Side-chain swaps in a minibinder against an OmpA-like domain-containing protein

The target was an OmpA-like domain-containing protein from Pseudomonadota, or possibly one domain of it. The site combined a loop with one face of a nearby helix.

Target sequence: MKKTVTALTLALAASSFAYANTEPTSYWVSSNGKVVKDGFDGCVKTTQWKAEDAYICTGEKVEEPAVAAPAPAAPVYQNVEQSLTVYFPNDVAKVSAANQARLAEFAGNISSTMKDVEGVMVSGHASSPGADGYNMRLSQRRANNVVSELNKLGVHNSTVNAYGETDLVYDANGKEDQERSRRVVIDVNGKKQVN

Starting binder sequence: MKFLKRLGITEVQVETMVEVYFDMAEEDGLDFEELMDVVRKPARENYGSKEEEEDYKEFVAFFRGKVEQVMKEVAEANQ

This is the structural model for those sequences.
């Protein structure tokens, strides 16, 4: 079954200023545009007076109903997948110092690029030499050791799969590439905010 | 151990092999002789020339000693 490529989806948040199409109708205004005063420090109200227009009379700077600031754009998220493969010598499950460094770099990339990690899958593999049961446990131990390193790096809640020798890597001639078969694959999916 | 070097087997590989075979014993219920039979098969498949057969026999004896040492340590811890 072929995987569908995740398309980038952008949600457009419409931001608009509310048009304040108001003429002051709460108070009488003179031909020069000044509010008519009643001689008692008050203004002459019209029959359309509204309490929200009282500021017009007091001479305070118009807090015209602030033209509403555009609504903040809604967060936009994009699905993100990152993967790392680390390799093992024959009959080795220990995570080498080189692989520890690769895992540390990978964990740092995840923390800097993903807001939410939704899944971590750690898949262990072996090359074809050896008994099937042995290779199943070897692949399990490889995956478990990688999970232990990920936990130290703050990447938690990994799902472990072990495949033994049932998912081999082949070269261009169709021959098994044993070095590349002896691996653990880490697949991380999550989201990042793009706006 | 000269035979380990001639077979191309490192100590890290031996440690892994011991760990994996005890995982199999625990999860699959293998007894000691079944465990040793599993050891023989993978080692032979990985080193299969006749020139290496004597080194292979030495490796099997060495690996048996490692397994027995671990079993003794476990038994003593459980006293």
């Amino acid at each position: 079954m072929k995987k569908t490529v995740t398309a980038l989806t952008l949600a457009l948040a419409a931001s608009s200023f509310a048009y304040a199409n108001t003429e002051p109708t709460s108070y009488w205004v003179s031909s020069n545009g000044k509010v008519v005063k009643d001689g008692f420090d008050g203004c002459v109200k019209t029959t359309q007076w509204k309490a929200e227009d009282a500021y017009i009379c007091t001479g305070e700077k118009v807090e015209e109903p602030a033209v509403a600031a555009p609504a903040p754009a809604a967060p936009v998220y994009q699905n993100v997948e990152q993967s790392l493969t680390v390799y093992f010598p024959n009959d080795v499950a220990k995570v080498s110092a080189a692989n520890q460094a690769r895992l540390a770099e990978f964990a740092g990339n995840i923390s800097s690029t993903m807001k939410d990690v939704e899944g971590v899958m750690v898949s262990g593999h072996a090359s074809s030499p050896g008994a099937d049961g042995y290779n199943m446990r070897l692949s399990q131990r490889r995956a478990n050791n990688v999970v232990s390193e990920l936990n130290k790096l703050g990447v938690h809640n990994s799902t472990v799969n072990a495949y033994g020798e049932t998912d081999l890597v082949y070269d261009a001639n169709g021959k098994e590439d044993q070095e590349r078969s002896r691996r653990v694959v880490i697949d991380v999916n999550g989201k990042k905010q793009v706006n | 151990m000269k035979f380990l070097k001639r077979l191309g087997i490192t100590e890290v590989q031996v440690e892994t092999m011991v760990e994996v075979y005890f995982d199999m014993a625990e999860e699959d219920g293998l007894d000691f002789e079944e465990l040793m039979d599993v050891v023989r098969k993978p080692a032979r498949e990985n080193y299969g020339s006749k020139e290496e057969e004597e080194d292979y026999k030495e490796f099997v004896a060495f690996f048996r000693g490692k397994v027995e040492q671990v079993m003794k340590e476990v038994a003593e811890a459980n006293q």

The 79-residue binder met the site mainly through its second helix, which ran from the target's loop at Asn90 to Lys94 across to the target helix bearing Tyr134, Arg137, Leu138 and Arg141. A script chose the swaps, and each variant was built on and compared with the incumbent, the best design so far. All structures and binding outcomes here came from computation, and none was measured.

Asp28Glu, on the binder's second helix, left predicted binding about the same and was not kept. The longer acid still formed a salt bridge with target Arg137, although binder Glu27 stopped resting against that arginine.

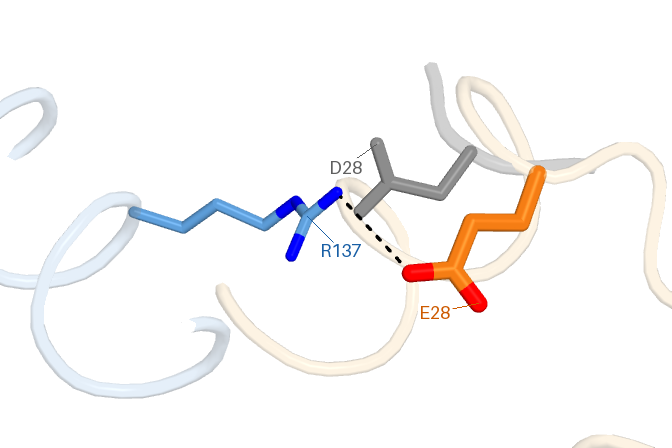
Asp28Glu beside target Arg137, with the old side chain gray, the new one orange and the target blue. In every panel, a dashed line is a polar contact in that particular model; the text follows the consensus of the predictions, so the two can differ.

With Met24Leu + Asp28Thr, predicted binding was weaker. Met24 had lain against target Gly133, Tyr134 and Arg137, whereas the shorter, branched leucine reached only Arg137. Neutral threonine gave up the salt bridge to Arg137. Either loss could have mattered, and a new contact between binder Val39 and target Tyr134 did not compensate.

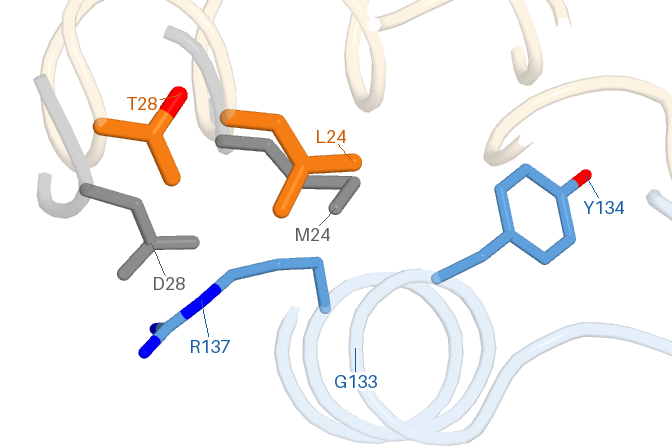
Met24Leu + Asp28Thr with target Gly133, Tyr134 and Arg137.

Asp23Ser was predicted to impair binding. The aspartate, on the second helix, had paired with target Arg141, while serine only grazed Arg137 and Arg141. Losing the negative charge next to these arginines was the likely cost.

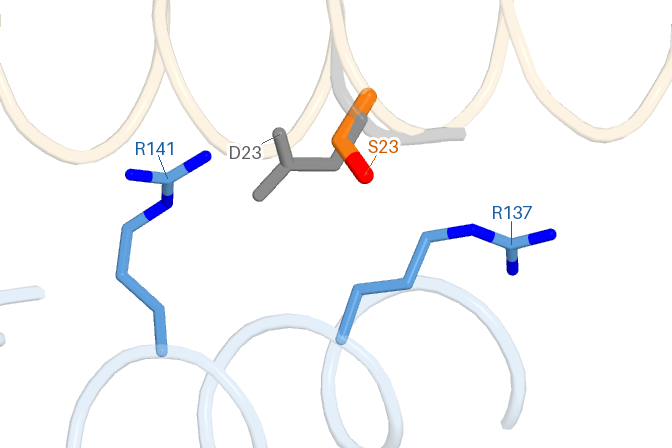
Asp23Ser with target Arg137 and Arg141.

Met17Lys made the modelled interface deteriorate. Methionine had rested against Asp91 in the target loop; lysine kept that contact, added a salt bridge to it and reached target Tyr134. Elsewhere, however, binder Thr16 lost its packing against target Ala93, and binder Glu27 and Asp28 lost their contacts with target Arg137. Those losses may have outweighed the local gain.

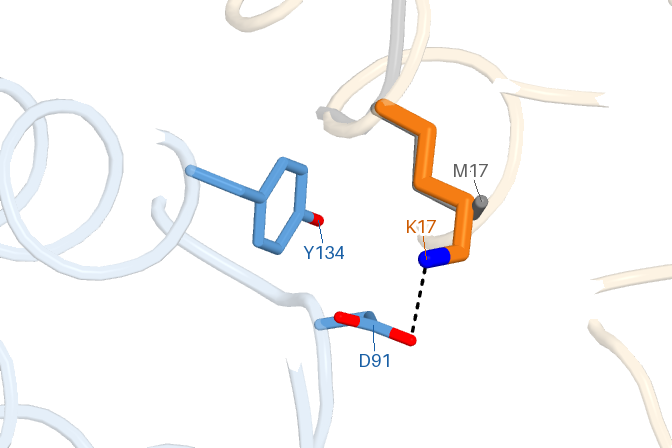
Met17Lys with target Asp91 and Tyr134.

For Asp23Glu + Glu45Asp, predicted binding was far weaker. Asp23 had bridged to target Arg141, and Glu45, on the third helix, had hydrogen-bonded to the backbone of target Gly130. Both swaps preserved charge and altered reach, yet the binder could no longer be placed reliably, so its new contacts were unknown.

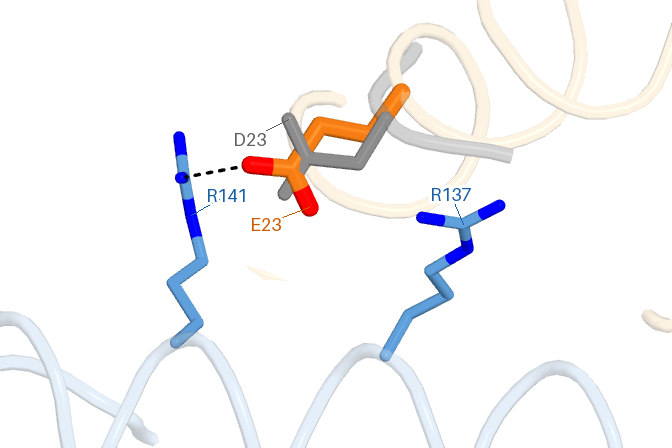
Asp23Glu with target Arg137 and Arg141.

Glu19Asp + Asn46Ser was predicted to impair binding. The shorter acid at position 19 retained both its packing and its salt bridge with target Arg141, while serine on the third helix lost Asn46's faint contact with target Asn90 and Asp91. Binder Met17 gained contact with target Tyr134, and binder Glu27 came off Arg137. These small shifts did not clearly explain the result.

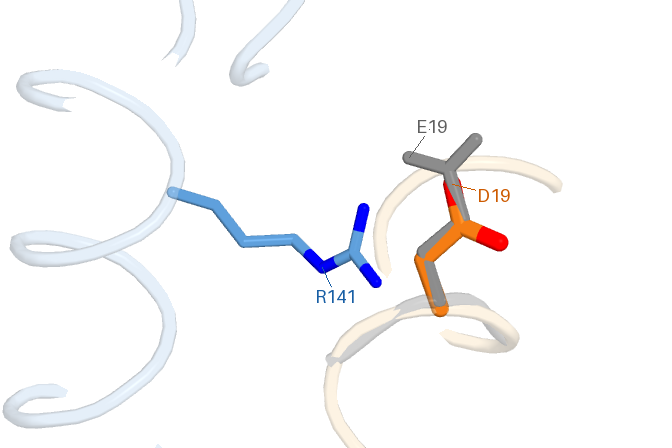
Glu19Asp with target Arg141.

After Val20Gly + Asn46His, the modelled interface deteriorated sharply, leaving no dependable arrangement of the complex. Val20 had nestled among target Tyr134, Arg137 and Leu138. Glycine offers no side chain to fill that space and tends to loosen helices, making it a plausible cause, though the histidine may also have contributed.

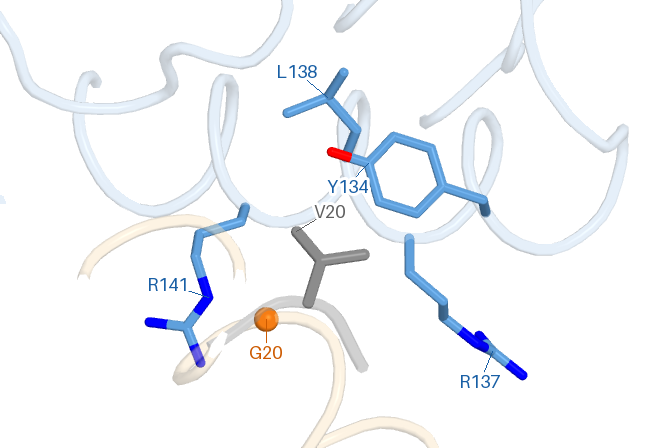
Val20Gly laid onto the earlier design's pose, with target Tyr134, Arg137, Leu138 and Arg141.

Glu45Asp alone left predicted binding essentially unchanged, and the incumbent stayed. The shorter side chain lost the hydrogen bond to target Gly130, which therefore seemed dispensable. This also suggested that the large drop with Asp23Glu + Glu45Asp came from lengthening residue 23, or from the combination.

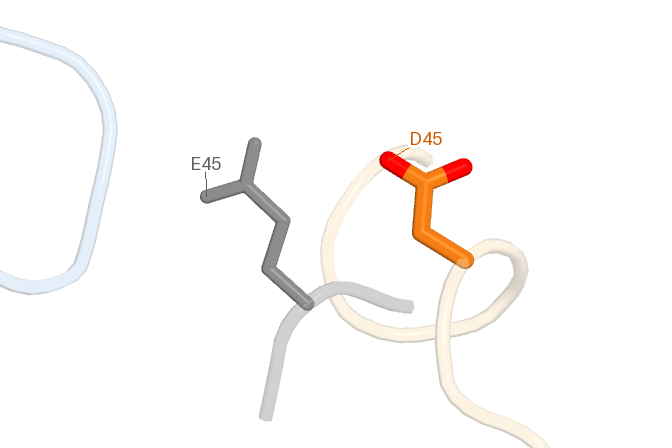
Glu45Asp, with the old binder laid onto the new pose and no target residue near enough to draw.

Met17Lys + Val67Leu was predicted to improve binding and became the incumbent. Lys17 stayed against target Asp91 and added a salt bridge to it, this time without the losses seen with lysine alone. Position 67, on the fourth helix, had no lasting contact with the target before or after. Since leucine was all that separated this variant from Met17Lys alone, it may have helped indirectly, perhaps through the binder's internal packing.

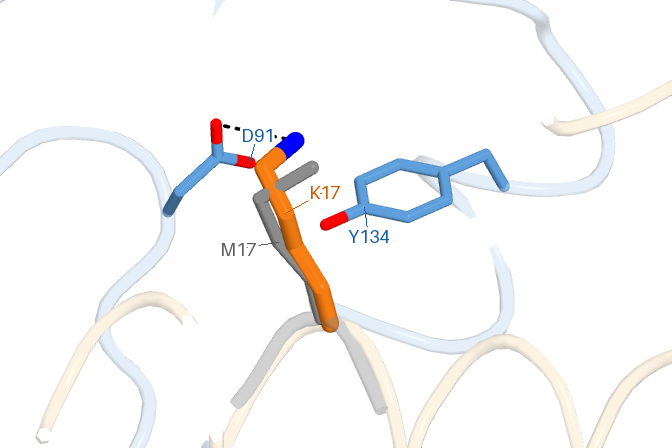
Met17Lys with target Asp91 and Tyr134.

With Glu27Ile + Asp28Gly, predicted binding was much weaker. In the new incumbent, both acids formed salt bridges with target Arg137, and Glu27 also lay against it. The variant's placement was uncertain, but removing the negative charge around that arginine was a reasonable explanation.

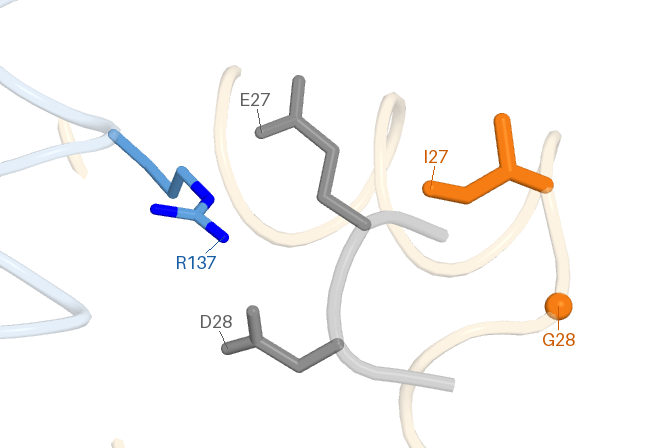
Glu27Ile + Asp28Gly laid onto the earlier design's pose, with target Arg137.

Asp28Ile caused the modelled interface to deteriorate. Isoleucine could not replace the salt bridge to target Arg137 and found no stable partner on the target. Binder Met24 also lost target Gly133 and binder Glu27 lost its packing against Arg137, although Lys17 gained target Tyr134. Together with the tolerated glutamate, this pointed to a preference for an acid at position 28.

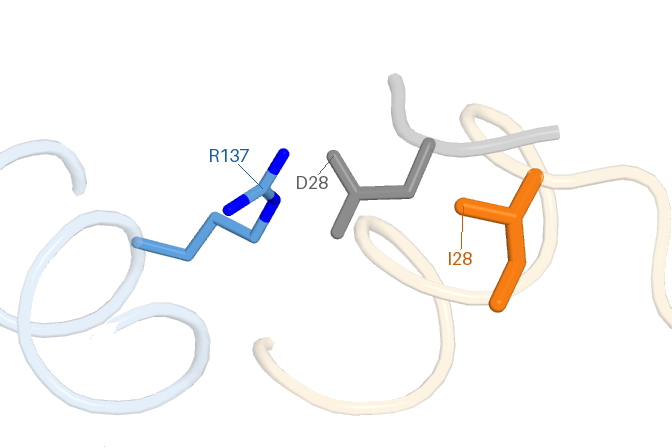
Asp28Ile with target Arg137.

Thr16Ser + Val20Asp was predicted to impair binding severely, and no reliable complex emerged. Thr16 had fitted against target Asp91, Val92 and Ala93 while hydrogen-bonding to the Ala93 backbone. Serine kept the hydroxyl but lacked the methyl group, and aspartate put a charge where Val20 had made nonpolar contacts. The effects of the two swaps could not be separated.

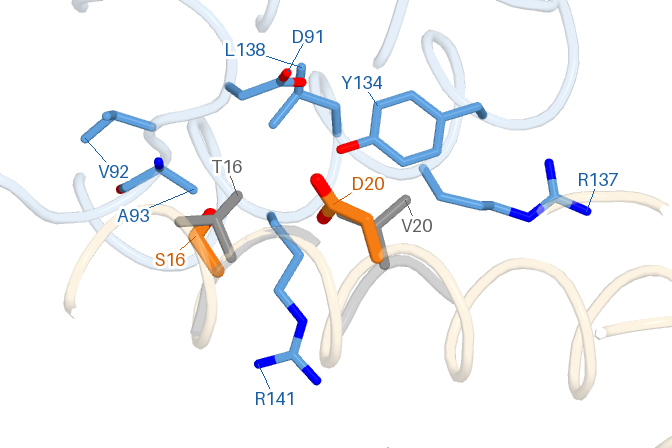
Thr16Ser + Val20Asp laid onto the earlier design's pose, with target Asp91 to Ala93, Tyr134, Arg137, Leu138 and Arg141.

Glu27Met made predicted binding far weaker. Glutamate had offered target Arg137 both packing and an opposite charge, and with methionine the binder had no well-defined position. Because methionine is similarly long and flexible, the missing carboxylate was the likeliest reason.

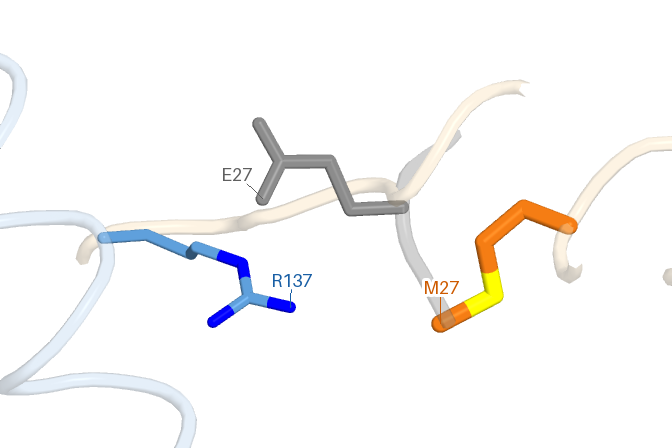
Glu27Met laid onto the earlier design's pose, with target Arg137.

Under Lys17Pro + Glu27Leu, the modelled interface deteriorated greatly, and new contacts could not be assigned. The swaps removed the charges that had paired with target Asp91 and Arg137, respectively. Proline, which lacks a backbone amide hydrogen, may also have disrupted the binder's main contact helix.

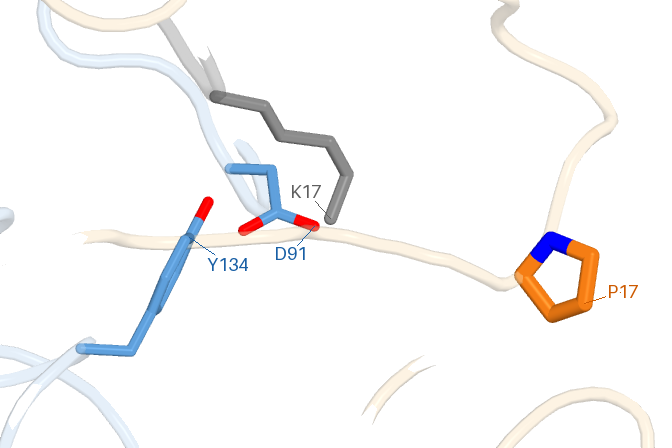
Lys17Pro laid onto the earlier design's pose, with target Asp91 and Tyr134.

For Gln13Asp + Val20Ile, predicted binding was much weaker, with no trustworthy placement of the binder. Gln13 had hydrogen-bonded to the backbone of target Asn90 and leaned on Asp91. Aspartate lacks glutamine's hydrogen-bond donor and could have repelled Asp91, while isoleucine could have crowded the space among target Tyr134, Arg137 and Leu138. Neither swap was tested alone.

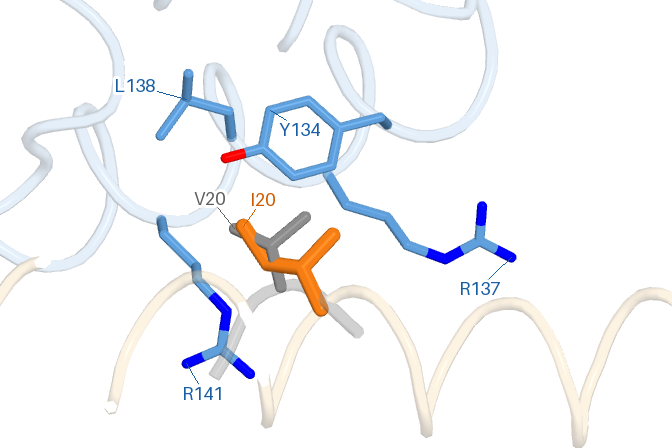
Val20Ile with target Tyr134, Arg137, Leu138 and Arg141.

Tyr21Leu was predicted to improve binding greatly and was carried forward with Met17Lys + Val67Leu. Binder Tyr21, on the second helix, had pressed against target Tyr134, whereas leucine made no persistent target contact. Instead, binder Lys17 and third-helix Val38 now met Tyr134, and Lys17 gave up its packing against target Asp91 while keeping the salt bridge. Removing the bulky ring may have let Tyr134 settle more comfortably against the two binder helices.

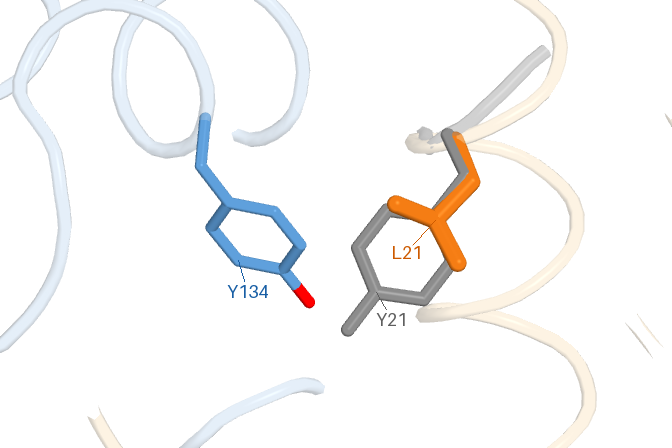
Tyr21Leu with target Tyr134.

Val20Ala + Met24Phe made the modelled interface deteriorate drastically, leaving the binder's position unresolved. Both original residues had touched target Tyr134 and Arg137, with Val20 also reaching Leu138 and Met24 reaching Gly133. Alanine may have left a gap, and a rigid phenyl ring may have fitted poorly where flexible methionine had lain.

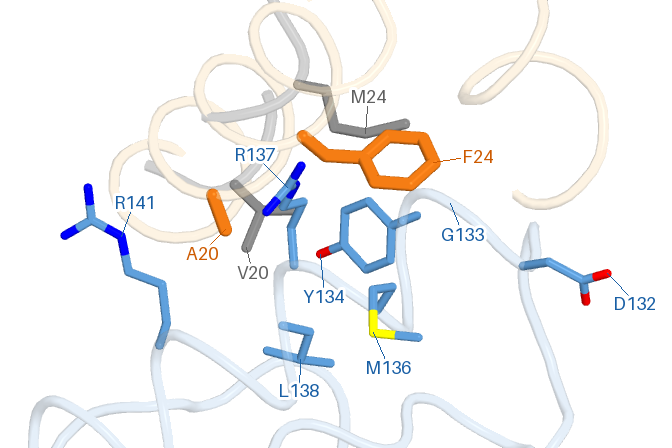
Val20Ala + Met24Phe laid onto the earlier design's pose, with target residues including Gly133, Tyr134, Arg137 and Leu138.

With Pro42Gly, predicted binding was about the same, and the swap was not adopted. Neither residue at this third-helix position held a contact with the target. Binder Leu21 gained contact with target Tyr134, binder Lys41 met target Ala131, and binder Glu45 hydrogen-bonded to the target's Gly130 backbone, but these additions brought no clear benefit.

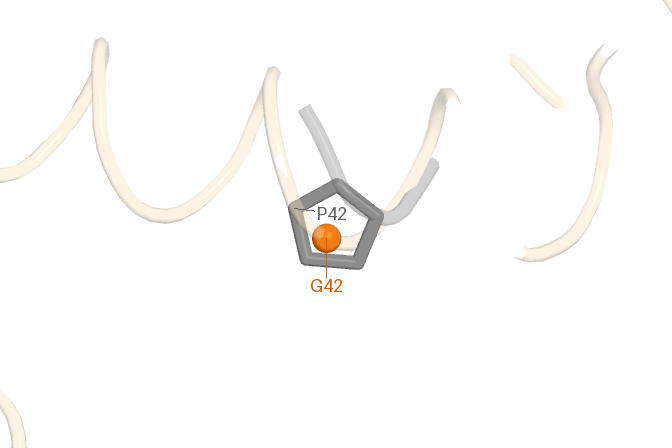
Pro42Gly, with no target residue near enough to draw.

The best design overall carried Met17Lys + Tyr21Leu + Val67Leu. Its predicted binding was far stronger than that of the starting design, and its interface was modelled with confidence.

Final binder sequence: MKFLKRLGITEVQVETKVEVLFDMAEEDGLDFEELMDVVRKPARENYGSKEEEEDYKEFVAFFRGKLEQVMKEVAEANQ

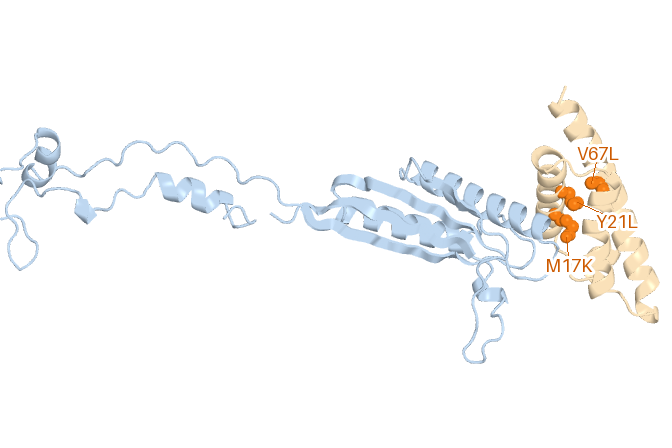
The whole final complex, with the target pale blue, the binder pale orange and the side chains that differ from the start as orange spheres.

Against this target, the predictions favored a binder helix spanning the loop and the arginine-bearing helix. At the loop, binder Val12 covered target Val92 and Lys94, while Gln13 and Thr16 supplied neutral hydrogen-bonding groups to the target backbone. Lys17 paired with target Asp91, but was favored only alongside Leu67. In the middle, nonpolar Val20 and Met24 lay against the target helix, with Val38 joining them at Tyr134, and leucine was strongly preferred over tyrosine at position 21. Acids faced the target's arginines: Glu19 and Asp23 at Arg141, and Glu27 and Asp28 at Arg137. Position 28 accepted either acid, whereas position 23 appeared to prefer aspartate.

The predictions argued most directly against removing the charge at binder positions 23, 27 or 28. Every variant that replaced Val20 also fared far worse, as did those with aspartate at 13 or proline at 17, although each carried a second swap. Swaps at positions 42 and 45 made little difference alone, so the favored approach was to preserve the second helix's acids and snug nonpolar center while leaving room for target Tyr134.